# Editing a minibinder against a WH2 domain-containing protein

Target (a WH2 domain-containing protein, possibly just one domain): MALPILSAEARAGALQQAVAVRKERADLLADIKDGKVSLRDVLGREDPVVARIRVRRLLEALPRIGKIRAGQILREFGISETRRVQGLGTRQRERLLALFPAQE

Starting binder (77 residues): GNPIAMIYYELEYRKSEKPLFVTMHLVDENGNITEKDLKLSEISEEYRKIFYEMVEEKLGEDEDYVDITVDEEELLQ

The predicted pose of the binder on its target:
């Protein structure tokens, strides 16, 4: 019998890795909400955990930012509802960071 | 390029304001992944119904957002 292109175990492994990335992303967003990780720290990463976060979801994870305010920010900055972090331009990143400056 | 060995979908659903978002992940035999965001119009009515059922089942009563991963092979059973 010819070997399959991917075994059942290899398929399960790929799915487990996909789930793990999503869980790591959720944990990161929780750390942002708790103030443990800054917006600047997140926007400085290019790995898949961060790169595929939808910008709206990232904004909603920021302390004191709810669904209405997140939507207002997206509209004000011309960022589509579907935009992912990897799709943010340099100007958009700078504008977001300016809106959420570090406290001393 | 390399033959596709596996397809899985990432489904993102926000009950209050947004439609279902579907990202197709194509995994080649070397493990490289290509992602493609699908418009709902590009997805068959049968798949759309199944995807909505799956995300609604996974969404908690007090939650507004859920994301899940769905293996294409599971849908073909």
């Amino acid at each position: 019998m010819a070997l399959p292109i991917l075994s059942a175990e290899a398929r399960a492994g790929a799915l487990q890795q996909a789930v793990a990335v999503r869980k790591e992303r959720a944990d990161l967003l929780a750390d942002i909400k708790d103030g443990k990780v800054s917006l600047r720290d997140v926007l400085g990463r290019e790995d898949p955990v961060v790169a595929r976060i939808r910008v709206r979801r990232l904004l909603e994870a920021l302390p004191r930012i709810g669904k209405i305010r997140a939507g207002q920010i997206l509209r004000e900055f011309g960022i589509s509802e579907t935009r992912r972090v990897q799709g943010l331009g340099t100007r958009q990143r700078e504008r977001l960071l300016a809106l959420f400056p570090a406290q001393e | 390029g390399n033959p596709i060995a596996m397809i899985y979908y990432e489904l993102e659903y926000r009950k209050s304001e947004k439609p279902l978002f579907v990202t197709m992940h194509l995994v080649d035999e070397n493990g490289n992944i290509t992602e493609k965001d699908l418009k709902l119009s590009e997805i068959s009515e049968e798949y759309r119904k199944i995807f909505y059922e799956m995300v609604e089942e996974k969404l908690g009563e007090d939650e507004d957002y859920v994301d899940i991963t769905v293996d294409e092979e599971e849908l073909l059973q």

The site on the target was rich in arginine. Its helices presented Arg11, Arg22, Arg25, Arg52, Arg56 and Arg57, along with nonpolar Ala14, Leu15 and Ala18. Its loops supplied Ile5, Leu6, Arg54 and Arg84. The binder met this surface mainly through its four strands.

All structures and binding effects described here were inferred by computation, not observed in experiments. Each mutant was built on the best design so far, called the working design. Edits always refer to the binder.

## 1. Arg14Asp, Lys15Arg, Glu17Ile

These edits yielded a binder predicted to grip the target less firmly than the starting design. Binder Arg14 had formed a salt bridge with target Glu60, and binder Glu17 another with target Arg56, while binder Lys15 had no stable partner. Losing those pairs may have hurt, but the mutant could not be placed reliably on the target.

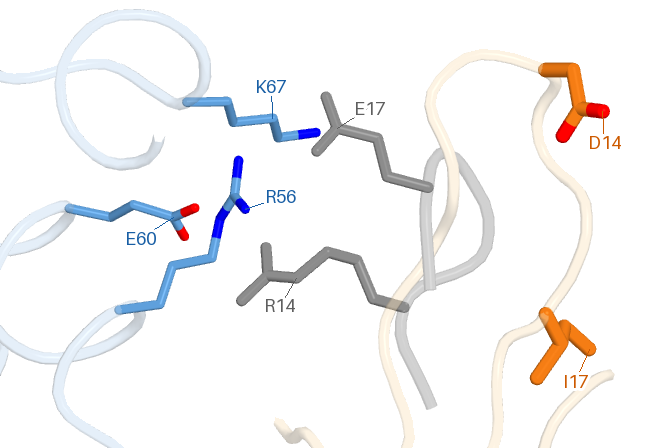
Arg14Asp and Glu17Ile overlaid on the earlier pose near target Arg56, Glu60 and Lys67, with old side chains gray, new ones orange and target residues blue. Each close-up shows one of several predicted models, with close polar atoms joined by dashes; only those that persist from model to model count as bonds in the text.

## 2. Glu17Ile, Asp71Ser, Glu73Arg

Relative to the working design, predicted affinity was lowered. Binder Asp71 in strand 4 and Glu73 in helix 2 had both paired with target Arg11, and binder Glu17 with target Arg56. Removing these acids and bringing a positive charge toward target Arg11 was a plausible cause, though the new pose was uncertain.

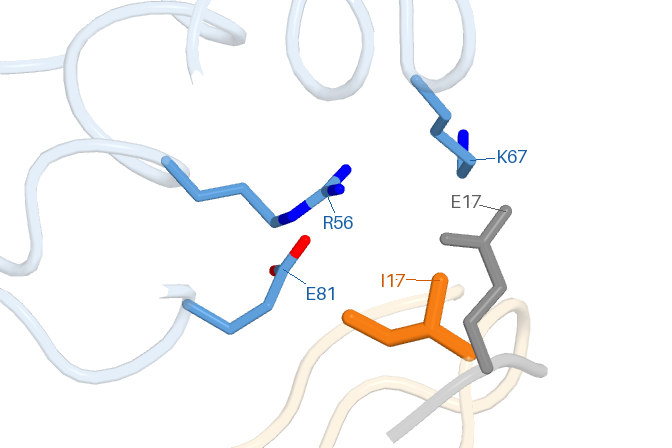
Glu17Ile with target Arg56, Lys67 and Glu81.

## 3. Glu17Ile, Pro19Met, Ile68Leu

This combination made predicted binding much stronger, and it became the working design. Binder loop residue 17 traded its salt bridge with target Arg56 for contact with target Glu81. Binder Met19 in strand 2 also reached that glutamate, as proline had not, and so did binder Phe21. Position 68 still only grazed target Arg22.

Nonpolar side chains can cover the carbon stem of a glutamate, which may explain the gain. Glu17Ile had appeared in both earlier mutants, so its companions evidently mattered.

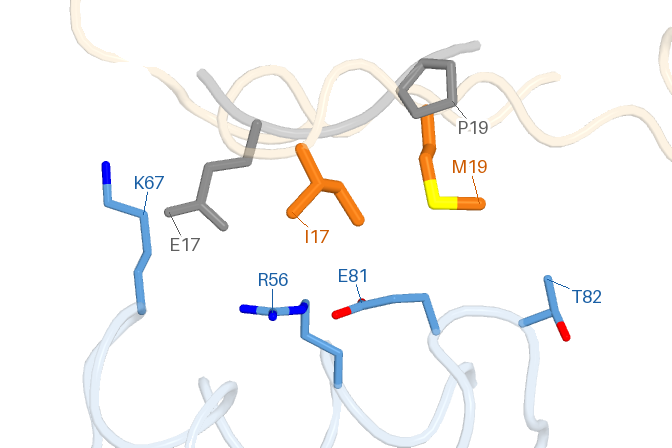
Glu17Ile and Pro19Met with target Arg56, Lys67, Glu81 and Thr82.

## 4. Thr23Ile, Glu29Tyr, Asp37Glu

Versus the working design, this variant was predicted to be the weaker binder. Lacking a hydroxyl, binder Ile23 lost threonine's hydrogen bond to target Arg84. The longer Glu37 still paired with target Arg84 but switched from target Arg52 to Arg54. Binder Tyr29 gained contact with target Pro4 and Ile5, apparently too little to offset the changes around the arginines.

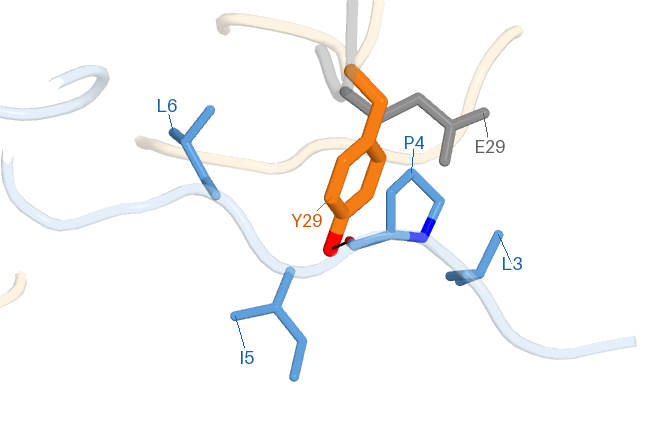
Glu29Tyr with target Leu3, Pro4, Ile5 and Leu6.

## 5. Met19Asn, Asp37Trp, Leu68Asp

These edits yielded a binder predicted to hold the target far less firmly, with no dependable pose. They removed the methionine lying against target Glu81 and the strand 3 acid bridging target Arg52 and Arg84. They also put a charge at binder position 68, which had hardly met the target. Any of these could have contributed.

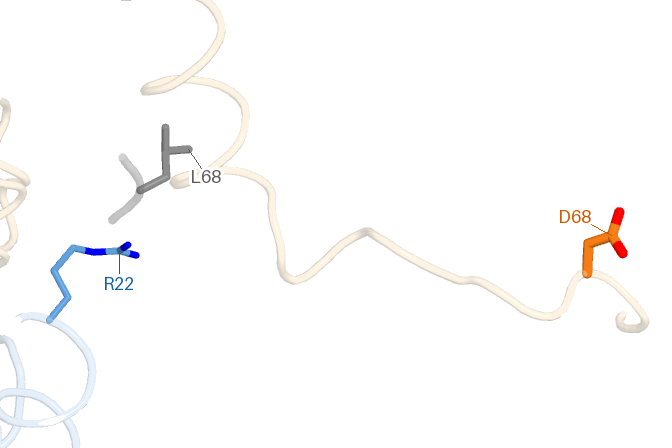
Leu68Asp overlaid on the earlier pose near target Arg22.

## 6. Glu12Gln, Ser16Ala, Phe21Tyr

Here the modelled affinity was sharply lowered. Binder Glu12 in strand 1 had paired with target Arg54, and neutral glutamine cannot form a salt bridge. Binder Phe21 had rested against target Arg54, Glu81 and Thr82, while binder Ser16 only brushed target Lys67. Without a trustworthy pose, the cause remained open.

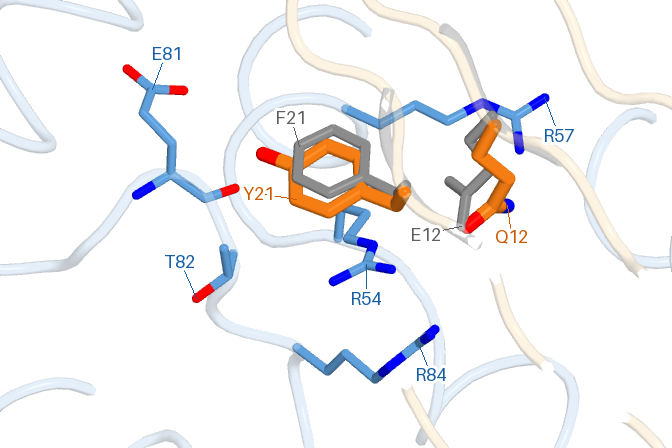
Phe21Tyr and Glu12Gln overlaid on the earlier pose among target Arg54, Arg57, Glu81, Thr82 and Arg84.

## 7. Glu12Thr, Arg14Glu, Thr69Asp

This set made predicted binding weaker. Binder Thr12 lost the salt bridge to target Arg54. Binder Glu14 paired with target Arg57 but put negative charge beside target Glu60, arginine's former partner. Binder Asp69 replaced a hydrogen bond to target Arg22 with a salt bridge. As in the previous mutant, removing Glu12 accompanied a loss, suggesting that this acid mattered.

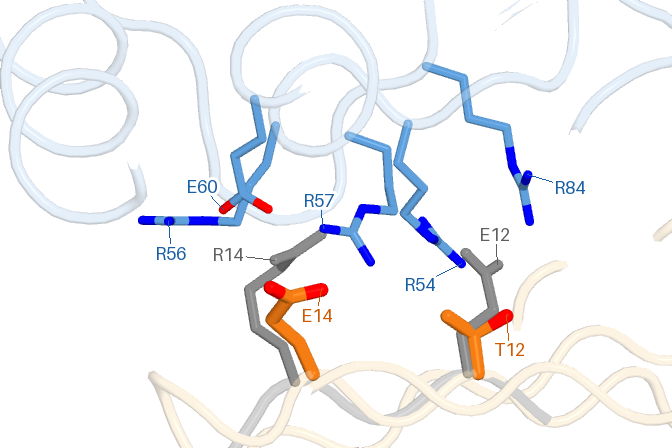
Arg14Glu and Glu12Thr with target Arg54, Arg56, Arg57, Glu60 and Arg84.

## 8. Ala5Val, Phe21Arg, Tyr65Arg

Against the working design, this was predicted to be a far weaker binder. Binder Ala5 had sat against target Ile5 and Leu6, binder Phe21 against target Arg54, and binder Tyr65 against target Arg57. Replacing both rings with arginine probably brought like charges together, although no reliable pose was available to show it.

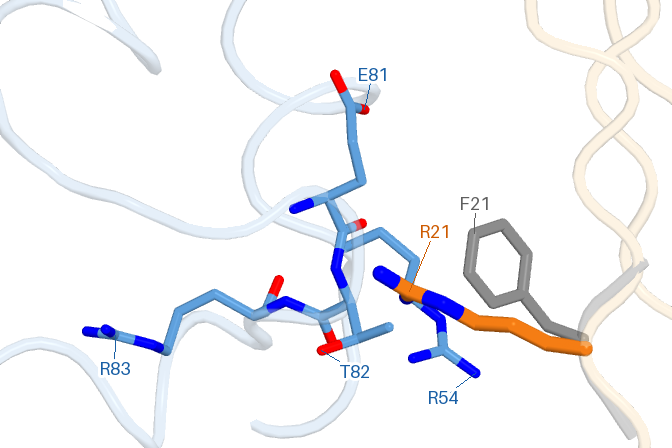
Phe21Arg overlaid on the earlier pose near target Arg54, Glu81, Thr82 and Arg83.

## 9. Arg14Asn, Glu35Asp, Asp67Ser

These edits yielded a binder expected to grip about as firmly, so the working design stayed. Binder Asn14 hydrogen-bonded to target Glu60 in place of a salt bridge, and the shorter Asp35 still paired with target Arg52. Binder Ser67 gave up salt bridges to target Arg22 and Arg57 but kept its backbone hydrogen bond to the former. Some charge pairs thus seemed dispensable.

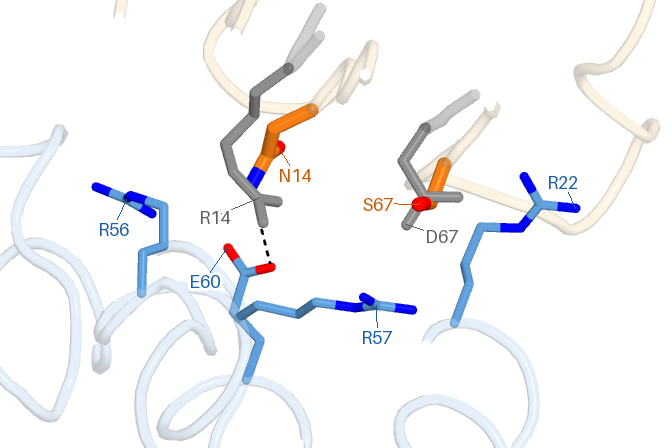
Arg14Asn and Asp67Ser with target Arg22, Arg56, Arg57 and Glu60.

## 10. Pro3Gly, Phe21Tyr, Asp28Gly

Predicted affinity was neither clearly raised nor lowered, and the edits were not kept. Neither glycine made steady contact with the target. Binder Tyr21 preserved the ring's contact with target Arg54 and Thr82, and hydrogen-bonded to the backbone of target Glu81. This tolerance shifted suspicion in mutant 6 toward Glu12Gln, without excluding Ser16Ala.

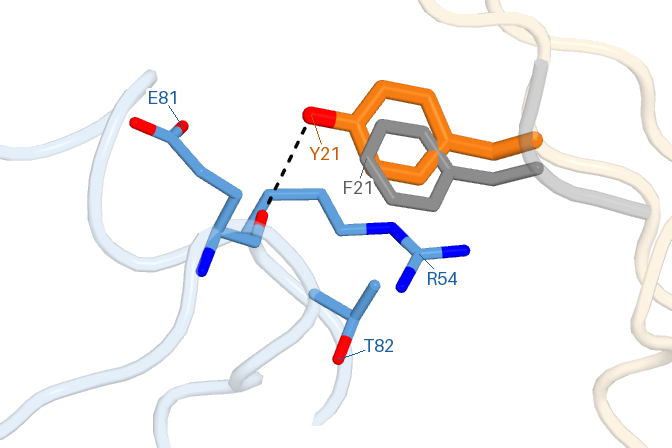
Phe21Tyr with target Arg54, Glu81 and Thr82.

## 11. Glu35Asp, Asp37Lys, Lys58Arg

Together these made predicted binding much weaker and left the pose unresolved. Glu35Asp had been tolerated before, and Lys58Arg in helix 1 retained an existing positive charge near target Arg22. Asp37Lys was the likeliest cause, since it reversed the charge that had bridged target Arg52 and Arg84.

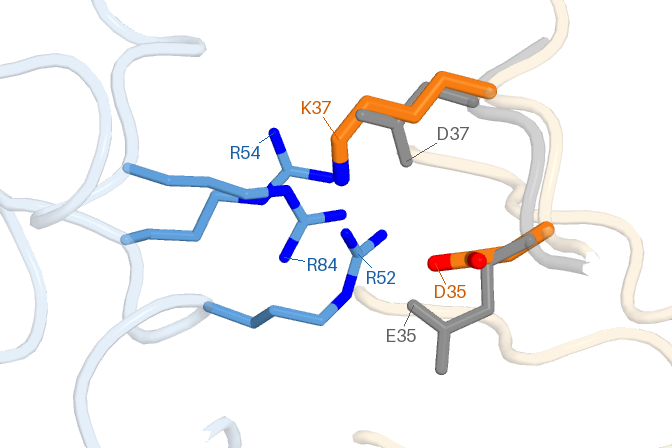
Asp37Lys and Glu35Asp overlaid on the earlier pose near target Arg52, Arg54 and Arg84.

## 12. Arg14Asp, Lys15Arg, Glu72Tyr

This variant was predicted to be the stronger binder and became the working design. Binder Asp14 no longer crowded a positive charge against target Arg56, but it exchanged attraction to target Glu60 for likely repulsion. Positions 15 and 72 had no steady partners before or after. Elsewhere, binder Glu12 paired with target Arg84 and binder Asp64 with target Lys67, while binder Tyr65 and Asp67 lost polar links to target Arg57.

These mixed changes did not clearly explain the gain. Arg14Asp and Lys15Arg had also been in mutant 1, again pointing to the importance of context.

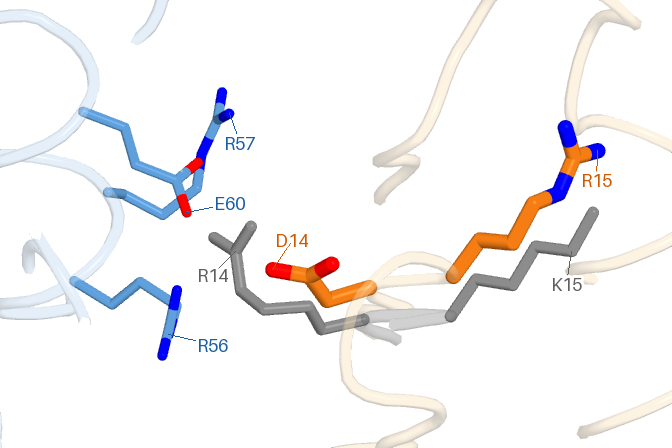
Arg14Asp and Lys15Arg with target Arg56, Arg57 and Glu60.

## 13. Ile17Thr, Glu35Tyr, Thr69Ser

These edits yielded a binder predicted to hold on about as firmly, and the working design was unchanged. Binder Thr17 kept contact with target Arg56 but lost target Glu81. Binder Tyr35 lay against target Arg52 as glutamate had, and binder Ser69 preserved the hydrogen bond to target Arg22. Each replacement retained at least part of its predecessor's role.

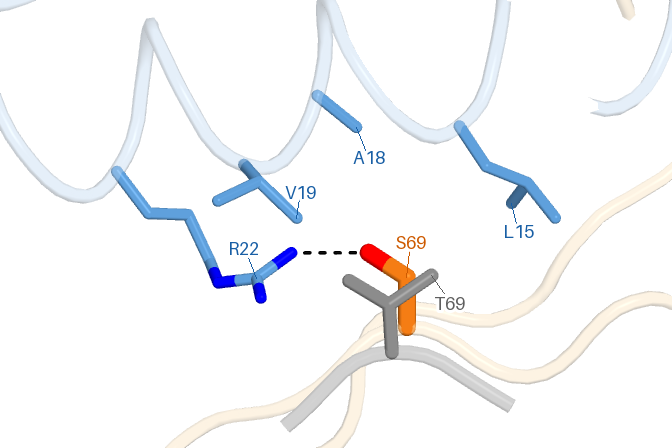
Thr69Ser with target Leu15, Ala18, Val19 and Arg22.

## 14. Asp28Trp, Asp37Leu, Asp67Glu

Relative to the working design, computed affinity was greatly lowered. Binder Leu37 lost the salt bridges to target Arg52 and Arg84. Binder Glu67 still touched target Arg22 but lost both its salt bridge and its backbone hydrogen bond, and binder Trp28 found no stable partner. Since losing the charge at position 67 had been tolerated in mutant 9, position 37 was again the leading suspect.

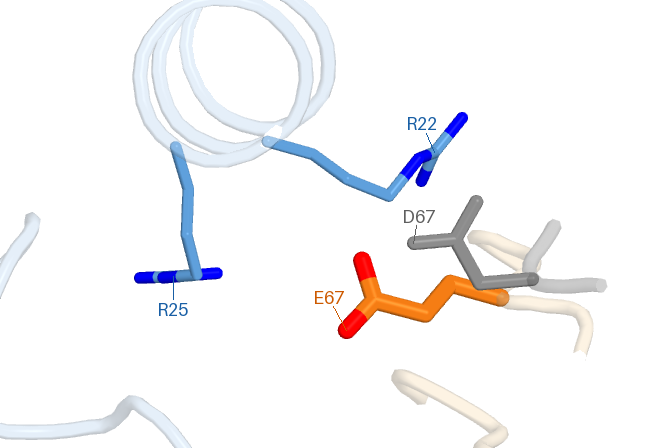
Asp67Glu with target Arg22 and Arg25.

## 15. Gly31Leu, Met54Lys, Asp67Ser

This combination made predicted binding stronger and was carried forward. Binder Leu31 in strand 3 reached target Leu6, which glycine had not. Binder Ser67 gave up its bonds to target Arg22, position 54 remained without steady contact, and binder Asp14 gained a salt bridge to target Arg57. The new nonpolar contact was a plausible source of the gain, though no variant isolated it.

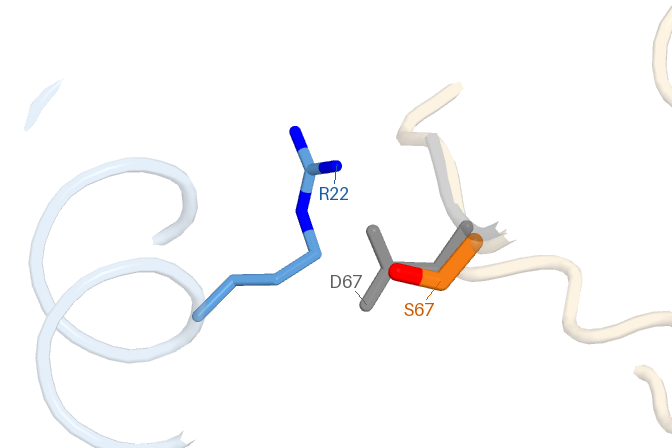
Asp67Ser with target Arg22.

## 16. Ile4Val, Asp62Glu, Glu73Leu

Versus the working design, this variant was predicted to be an equally good binder, or nearly so, and was not adopted. Binder positions 4 and 62 had little or no target contact either way. Binder Leu73 lay against target Arg11 as glutamate had, suggesting that this contact needed no charge.

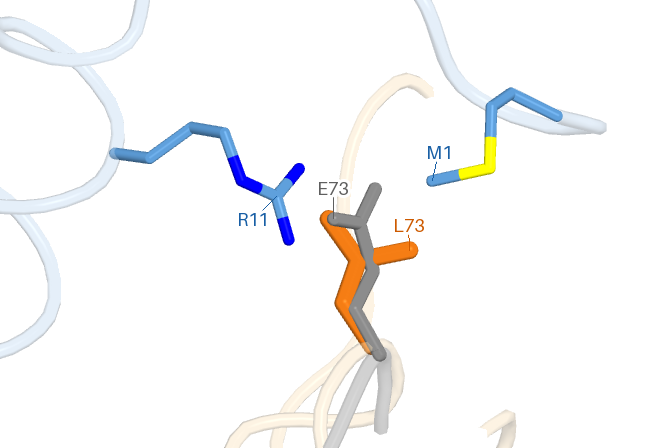
Glu73Leu with target Met1 and Arg11.

## What the predictions favored

The best design was mutant 15, which accumulated the edits of mutants 3, 12 and 15. It was predicted to bind far more strongly than the starting design, with a confidently modelled interface.

Final binder: GNPIAMIYYELEYDRSIKMLFVTMHLVDENLNITEKDLKLSEISEEYRKIFYEKVEEKLGEDEDYVSLTVDYEELLQ

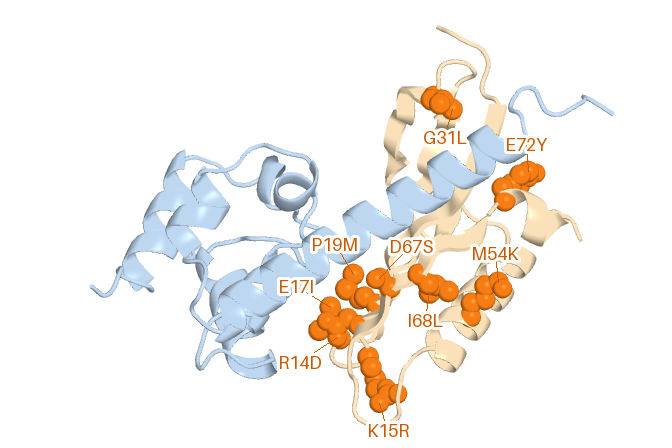
The final complex, with the target pale blue, the binder pale orange and side chains that differ from the start as orange spheres.

Because edits came in groups, the preferences of single positions were inferences. The predictions favored acids at binder positions 12 and 37, facing target Arg54, Arg52 and Arg84, with Thr23 hydrogen-bonding to the last of these. Every mutant that replaced one of these binder residues fared worse, even the one with glutamate at 37. Binder Asp14, Asp64 and Asp71 supplied further salt bridges, to target Arg57, Lys67 and Arg11 respectively.

The predictions also favored nonpolar contact in two regions. Binder Ile17, Met19 and an aromatic ring at 21 gathered around target Glu81. Binder Ala5, Met6, Tyr8 and Leu31 covered the patch formed by target Ile5, Leu6, Ala14, Leu15 and Ala18. Binder positions 35, 67 and 73 appeared able to do without their acids.

What the predictions disfavored was removing the acids at 12 or 37, or placing new positive charges at 21, 37, 65 or 73, beside the target's arginines.